The binder covers a patch of helices and adjoining loops on a PoNe immunity protein domain-containing protein from Curtobacterium. This surface mixes small and nonpolar side chains with polar and charged ones. The binder is a nanobody, and numbering runs sequentially along each chain rather than by an antibody scheme. All structures and outcomes here are computed, not measured, and real binding may differ.

Target sequence: MQYSAGVSVDEIGDVAESVAASYRAWVASALSDAGPSPRLSDGNEYYISILQLLGITTGCGRDDSARTILESVIRQGADPLFSALASAHRLALPSGSPAASTPRVARPLLAVLQRPEEADRTIQTYLTDWPTRMKSMSWMGSLERVRPGDSYGQGFIGYWAMELPAVASAIDAHLDDVVSPFLPADLL

Starting nanobody: QVQLVESGGGLVQAGGSLRLSCAASGFTGRVWRMEWYRQAPGKEREGLARITVYGHGTRYADSVKGRFTISRDNAKNTVYLQMNSLKPEDTAVYYCNVMTYDDDTGFQDYWGQGTQVTVSA

Mutations are always in the nanobody. Each design is built on and compared with the template, the best design so far.

## Design 1: M99R

What happens when arginine replaces Met99 in CDR3?

Result: The design ranks worse. Met99 rests against target Ser87 and Ala88, whereas the arginine variant cannot be placed with confidence. The added positive charge near target Arg90 may be a burden in this setting.

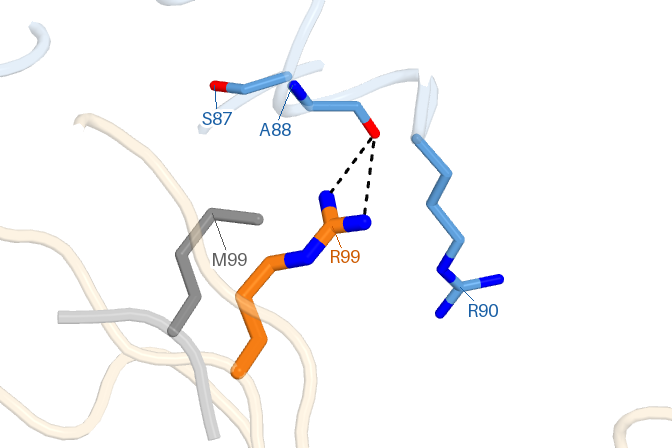
M99R beside target Ser87, Ala88 and Arg90, with the old side chain gray, the new one orange and target residues blue. The close-ups each come from a single predicted structure, whose polar contacts are dashed; the description keeps to bonds found in a majority of the models.

## Design 2: G106F

How does phenylalanine compare with Gly106 in CDR3?

Result: G106F is predicted to improve binding greatly. Glycine has no lasting contact, but the ring lies against target Pro80, Ser83, Ala84 and Leu93, probably burying exposed nonpolar surface. The pose shifts, costing the binder's Trp32, Arg33 and Tyr37 a hydrogen bond each, while its Phe107 gains a backbone hydrogen bond to target Ser87. This design becomes the template.

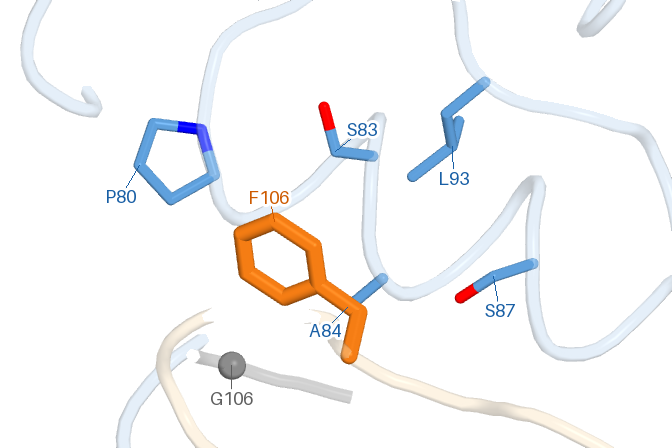
G106F with target Pro80, Ser83, Ala84, Ser87 and Leu93.

## Design 3: Y101L/F106G

What follows from leucine at 101 and glycine at 106, both in CDR3?

Result: The pair ranks far worse, and no reliable pose emerges. Tyr101 only grazes the target around Leu113 and Gln114, so losing the well-seated Phe106 ring is the likelier cause, though a cost from Leu101 cannot be excluded.

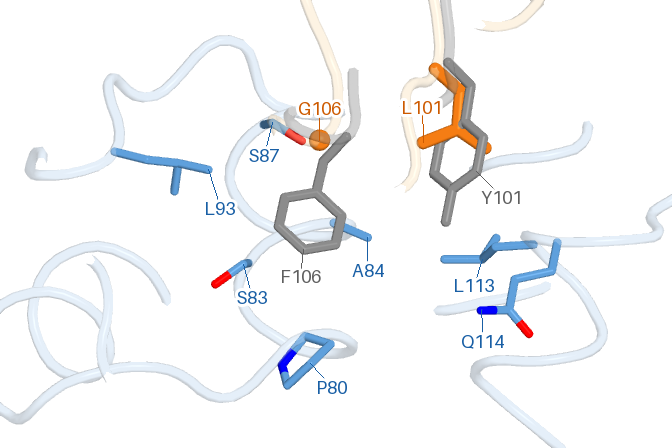
Y101L/F106G overlaid on the template's pose, near target Pro80, Ala84, Leu113 and Gln114.

## Design 4: F106L/F107S

What if these adjacent CDR3 rings become leucine and serine?

Result: The combination is computed to be highly unfavorable. In the template, the two rings cover the target helix from Pro80 to Ala88; without them, the binder's position is uncertain. Smaller side chains plausibly cover too little, but their separate effects are unresolved.

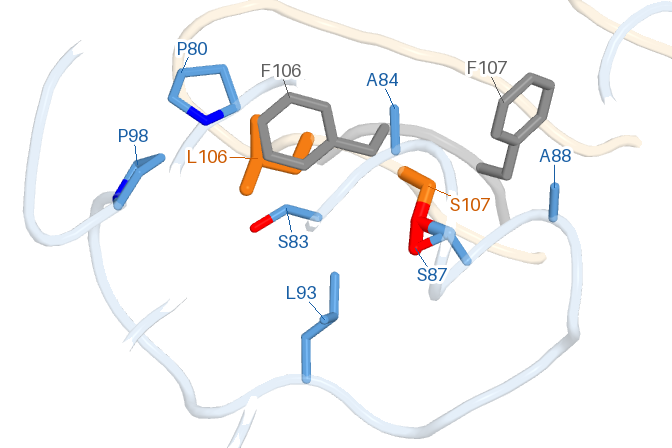
F106L/F107S with target Pro80, Ser83, Ala84, Ser87 and Ala88.

## Design 5: Y54D

What does aspartate do in place of Tyr54 in CDR2?

Result: Y54D is predicted to be very damaging. Tyrosine lies against target Pro116, while aspartate holds no persistent contact. Aromatic rings pair well with proline, and a carboxylate may also be repelled by target Glu117. New contacts from the binder's Tyr101 and Asp103 to target Gln114 do not compensate.

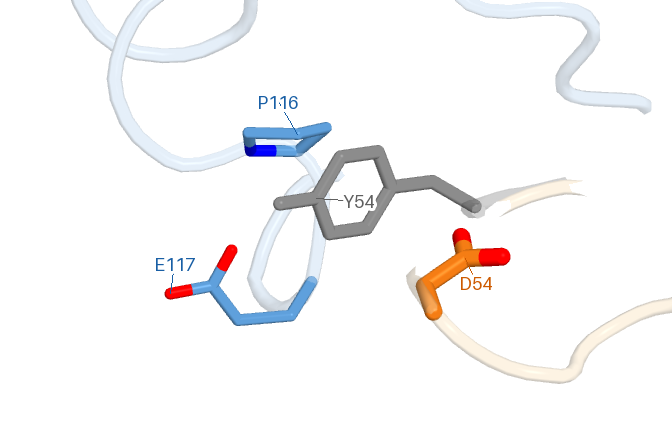
Y54D with target Pro116 and Glu117.

## Design 6: F106I

How does isoleucine fare at CDR3 position 106?

Result: It ranks far worse. The ring's contacts with target Pro80, Ser83, Ala84 and Leu93 give way to an uncertain pose. Isoleucine is nonpolar too, but shorter and branched near the backbone, which suggests that reach and shape matter here.

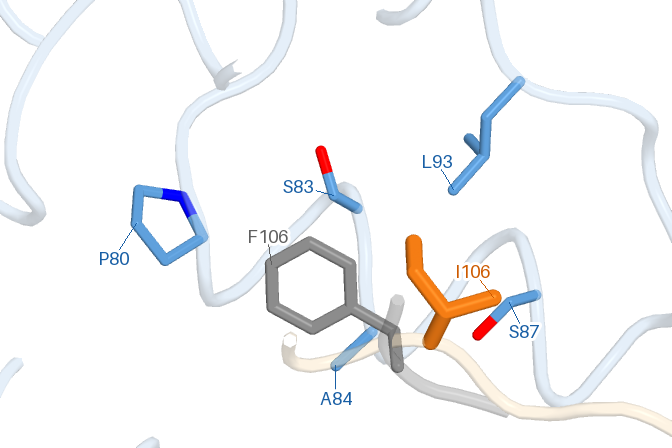
F106I with target Pro80, Ser83, Ala84, Ser87 and Leu93.

## Design 7: V53T/M99R

What comes of pairing threonine at 53 in CDR2 with arginine at 99 in CDR3?

Result: Together they are predicted to be advantageous. Neither valine nor threonine at 53 keeps in touch with the target. Met99 lies against target Arg90 in the template; Arg99 instead rests on Ala88 and hydrogen bonds to its backbone, despite the like charge nearby. The binder's Tyr54 gains contacts with target Glu117 and Ile171, including a hydrogen bond to the latter's backbone, while its Arg30 and Asn97 each lose a hydrogen bond.

M99R alone ranks worse in design 1, so its effect may depend on Phe106 or Thr53, and neither new mutation can take sole credit. Both enter the template.

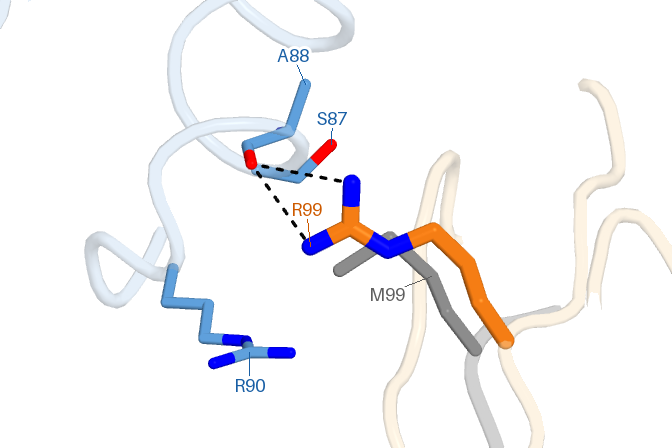
M99R with target Ser87, Ala88 and Arg90.

## Design 8: F106G

How does this template respond to glycine at CDR3 position 106?

Result: The mutation is predicted to impair binding severely. Phe106 now touches target Pro80, Ser83, Ala84 and Pro98, and removing it leaves no dependable pose. Thr53 and Arg99 apparently cannot stand in for the ring.

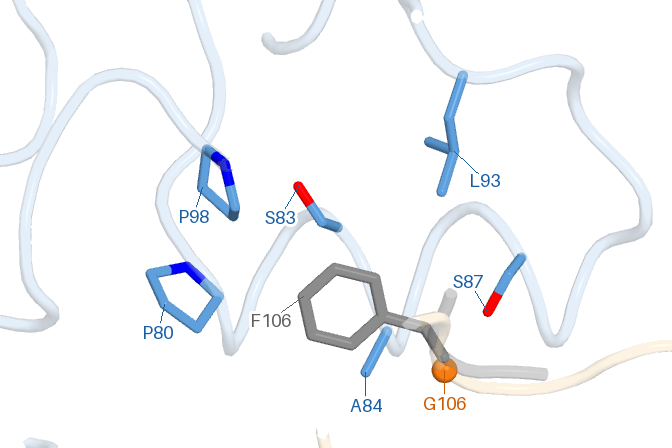
F106G with target Pro80, Ser83, Ala84 and Pro98.

## Design 9: Y101W/F106G

What happens in CDR3 with tryptophan at 101 and glycine at 106?

Result: This design ranks far worse. Trp101 reaches target Ala84 and Leu113 as well as Gln114, which Tyr101 already touches. Gly106 merely brushes target Ser87, and the binder's Asp103 lets go of Gln114. A larger ring at 101 does not make up for the one missing at 106.

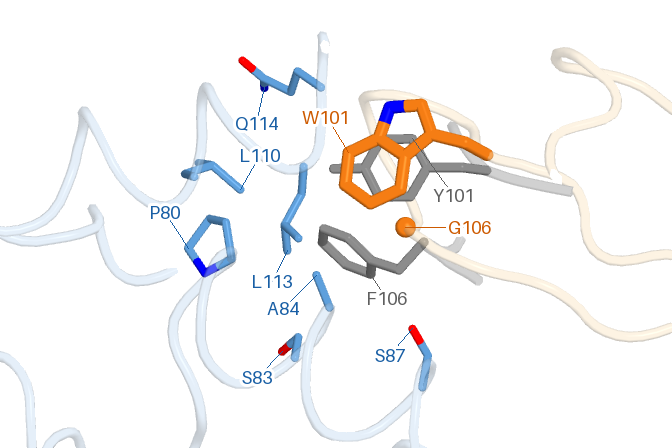
Y101W/F106G with target Pro80, Ser83, Ala84, Leu113 and Gln114.

## Design 10: T52V

What is the effect of valine in place of Thr52 in CDR2?

Result: T52V is predicted to be tolerated, ranking about level with the template. Threonine leans on target Asp172; the similarly sized valine hardly meets it, while the binder's Arg50 settles against it. The hydroxyl seems dispensable. The template keeps Thr52.

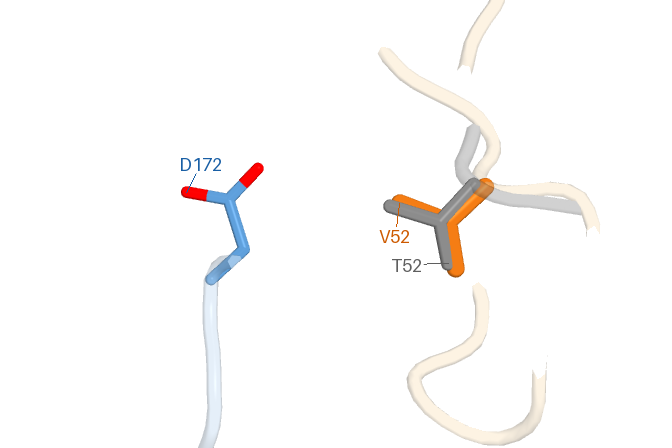
T52V with target Asp172.

## Design 11: R30K/F107Y

How do lysine at 30 in CDR1 and tyrosine at 107 in CDR3 fare together?

Result: They are computed to be strongly unfavorable, and the pose becomes uncertain. In the template, Arg30 lies on target Pro116 and forms a salt bridge with Glu117, while Phe107 sits against Ala84, Ser87 and Ala88. Lysine may fit less well, or the added hydroxyl may lack room; either could be responsible.

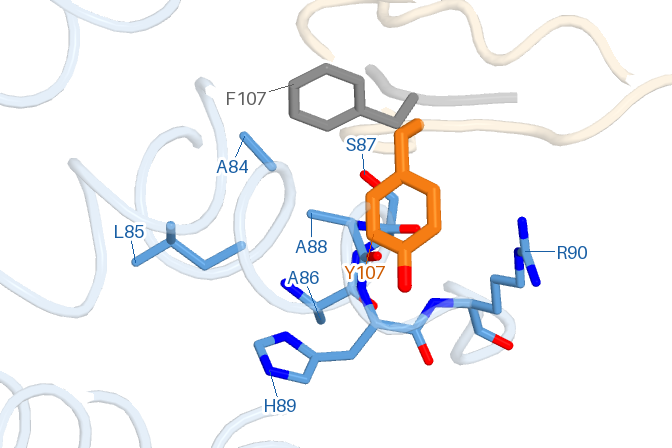
F107Y overlaid on the template's pose, near target Ala84, Ser87 and Ala88.

## Design 12: R99T/D103G

What if CDR3 carries threonine at 99 and glycine at 103?

Result: The design ranks far worse and has no trustworthy placement. The mutations remove two hydrogen-bonding side chains, Arg99 at the backbone of target Ala88 and Asp103 at target Gln114. Glycine may also loosen the loop, and the causes cannot be separated.

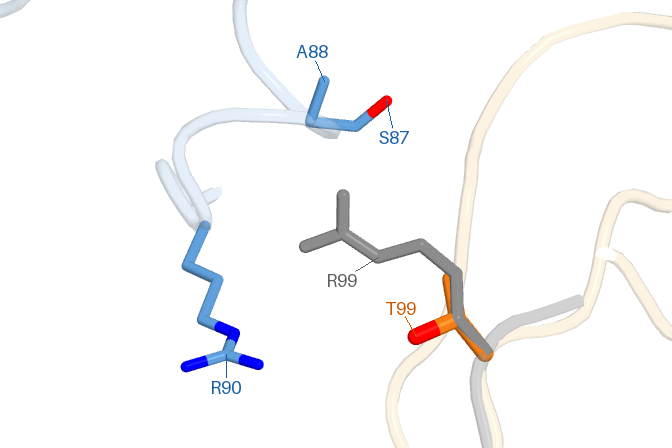
R99T overlaid on the template's pose, near target Ser87, Ala88 and Arg90.

## Design 13: D109Y

How does tyrosine compare with Asp109 in CDR3?

Result: D109Y is predicted to impair binding greatly. Aspartate forms a salt bridge with target Arg90. Tyrosine still touches Arg90 and hydrogen bonds to the Ala88 backbone, but carries no charge, and the binder's Glu35 loses its own bridge to Arg90. Charge pairing appears to matter more here than added bulk.

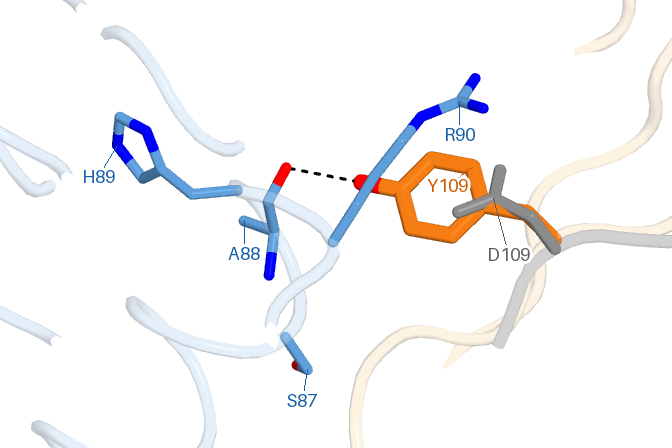
D109Y with target Ser87, Ala88, His89 and Arg90.

## Design 14: R30S/D109G

What results from serine at 30 in CDR1 with glycine at 109 in CDR3?

Result: The pair is predicted to be highly damaging. Neither small residue keeps a stable contact, so the salt bridges to target Glu117 and Arg90 disappear. The binder's Glu35 again leaves Arg90, and its Trp32 slips off target Leu113 and Pro116. This agrees with design 13 but does not isolate the role of Arg30.

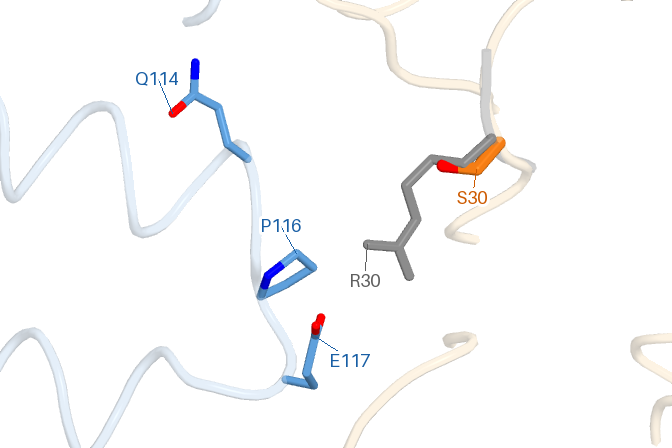
R30S with target Gln114, Pro116 and Glu117.

## Design 15: D103E/F107L

What do glutamate at 103 and leucine at 107 do in CDR3?

Result: This combination ranks far worse. Glu103 retains the charge but loses the hydrogen bond to target Gln114. Leu107 keeps the backbone hydrogen bond to target Ser87 and touches Ala88, but no longer reaches Ala84. The bridge from binder Glu35 to target Arg90 also goes. Side-chain length and shape may matter at either position.

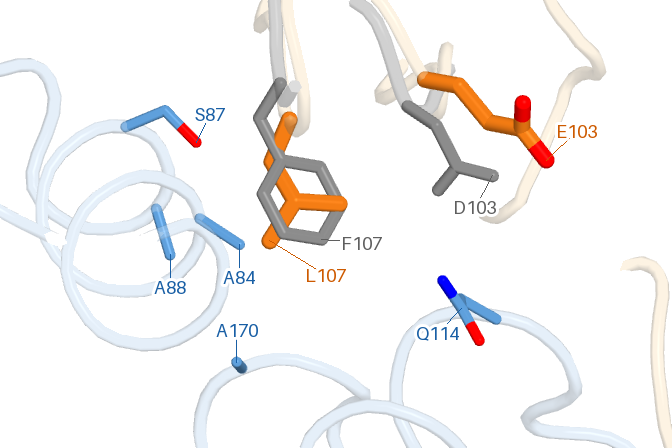
D103E/F107L with target Ala84, Ser87, Ala88 and Gln114.

## Design 16: F106L

How does leucine alone fare at CDR3 position 106?

Result: F106L is computed to be very unfavorable. Leucine retains target Ser83 and Ala84 but misses Pro80 and Pro98, and the binder's Tyr54 loses contact with target Glu117. As with isoleucine, an aliphatic side chain seems unable to cover what the flat ring does.

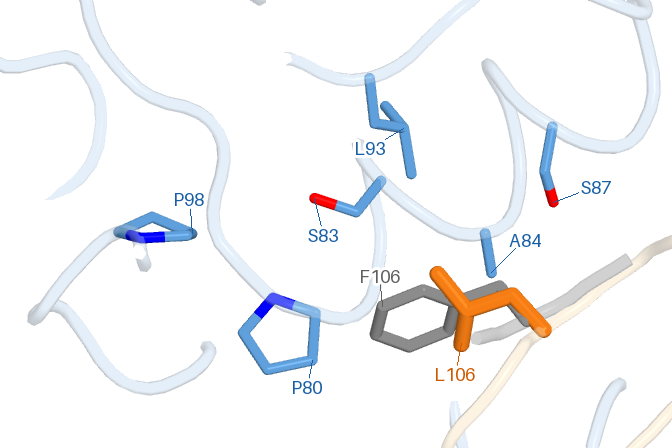
F106L with target Pro80, Ser83, Ala84 and Pro98.

## The final design

Design 7 is the best overall, carrying V53T/M99R/G106F. It ranks far better than the starting nanobody, and its predicted interface is moderately confident.

Final nanobody: QVQLVESGGGLVQAGGSLRLSCAASGFTGRVWRMEWYRQAPGKEREGLARITTYGHGTRYADSVKGRFTISRDNAKNTVYLQMNSLKPEDTAVYYCNVRTYDDDTFFQDYWGQGTQVTVSA

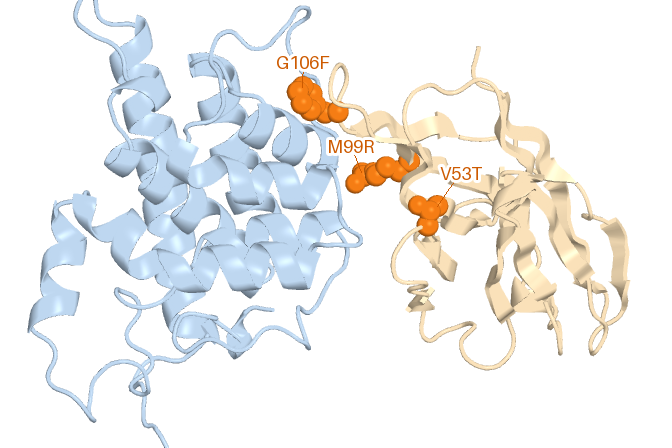
The final complex, with the target pale blue, the binder pale orange and side chains that differ from the start as orange spheres.

## What this target wants

Above all, the predictions favor phenylalanine at binder position 106, against target Pro80, Ser83, Ala84 and Pro98. They also favor an aromatic ring at 54 beside target Pro116 and an acidic residue at 109, which joins binder Glu35 in pairing with target Arg90.

Evidence from paired mutations more tentatively supports Phe107 on the same helix as Phe106, Asp103 at target Gln114 and Arg30 at target Glu117. Arg99, bonded to the backbone of target Ala88, is favored only as tested, alongside Thr53 and Phe106. The binder's Trp32 on target Leu113, Pro116 and Ile171, and its Arg33, Arg50 and Arg59 around target Asp172, also line the modelled interface but are never mutated. Position 52 accepts threonine or valine.

The predictions argue against glycine, leucine or isoleucine at 106, aspartate at 54 and loss of the charge at 109. Even swaps that look conservative deserve caution at 30, 103 and 107.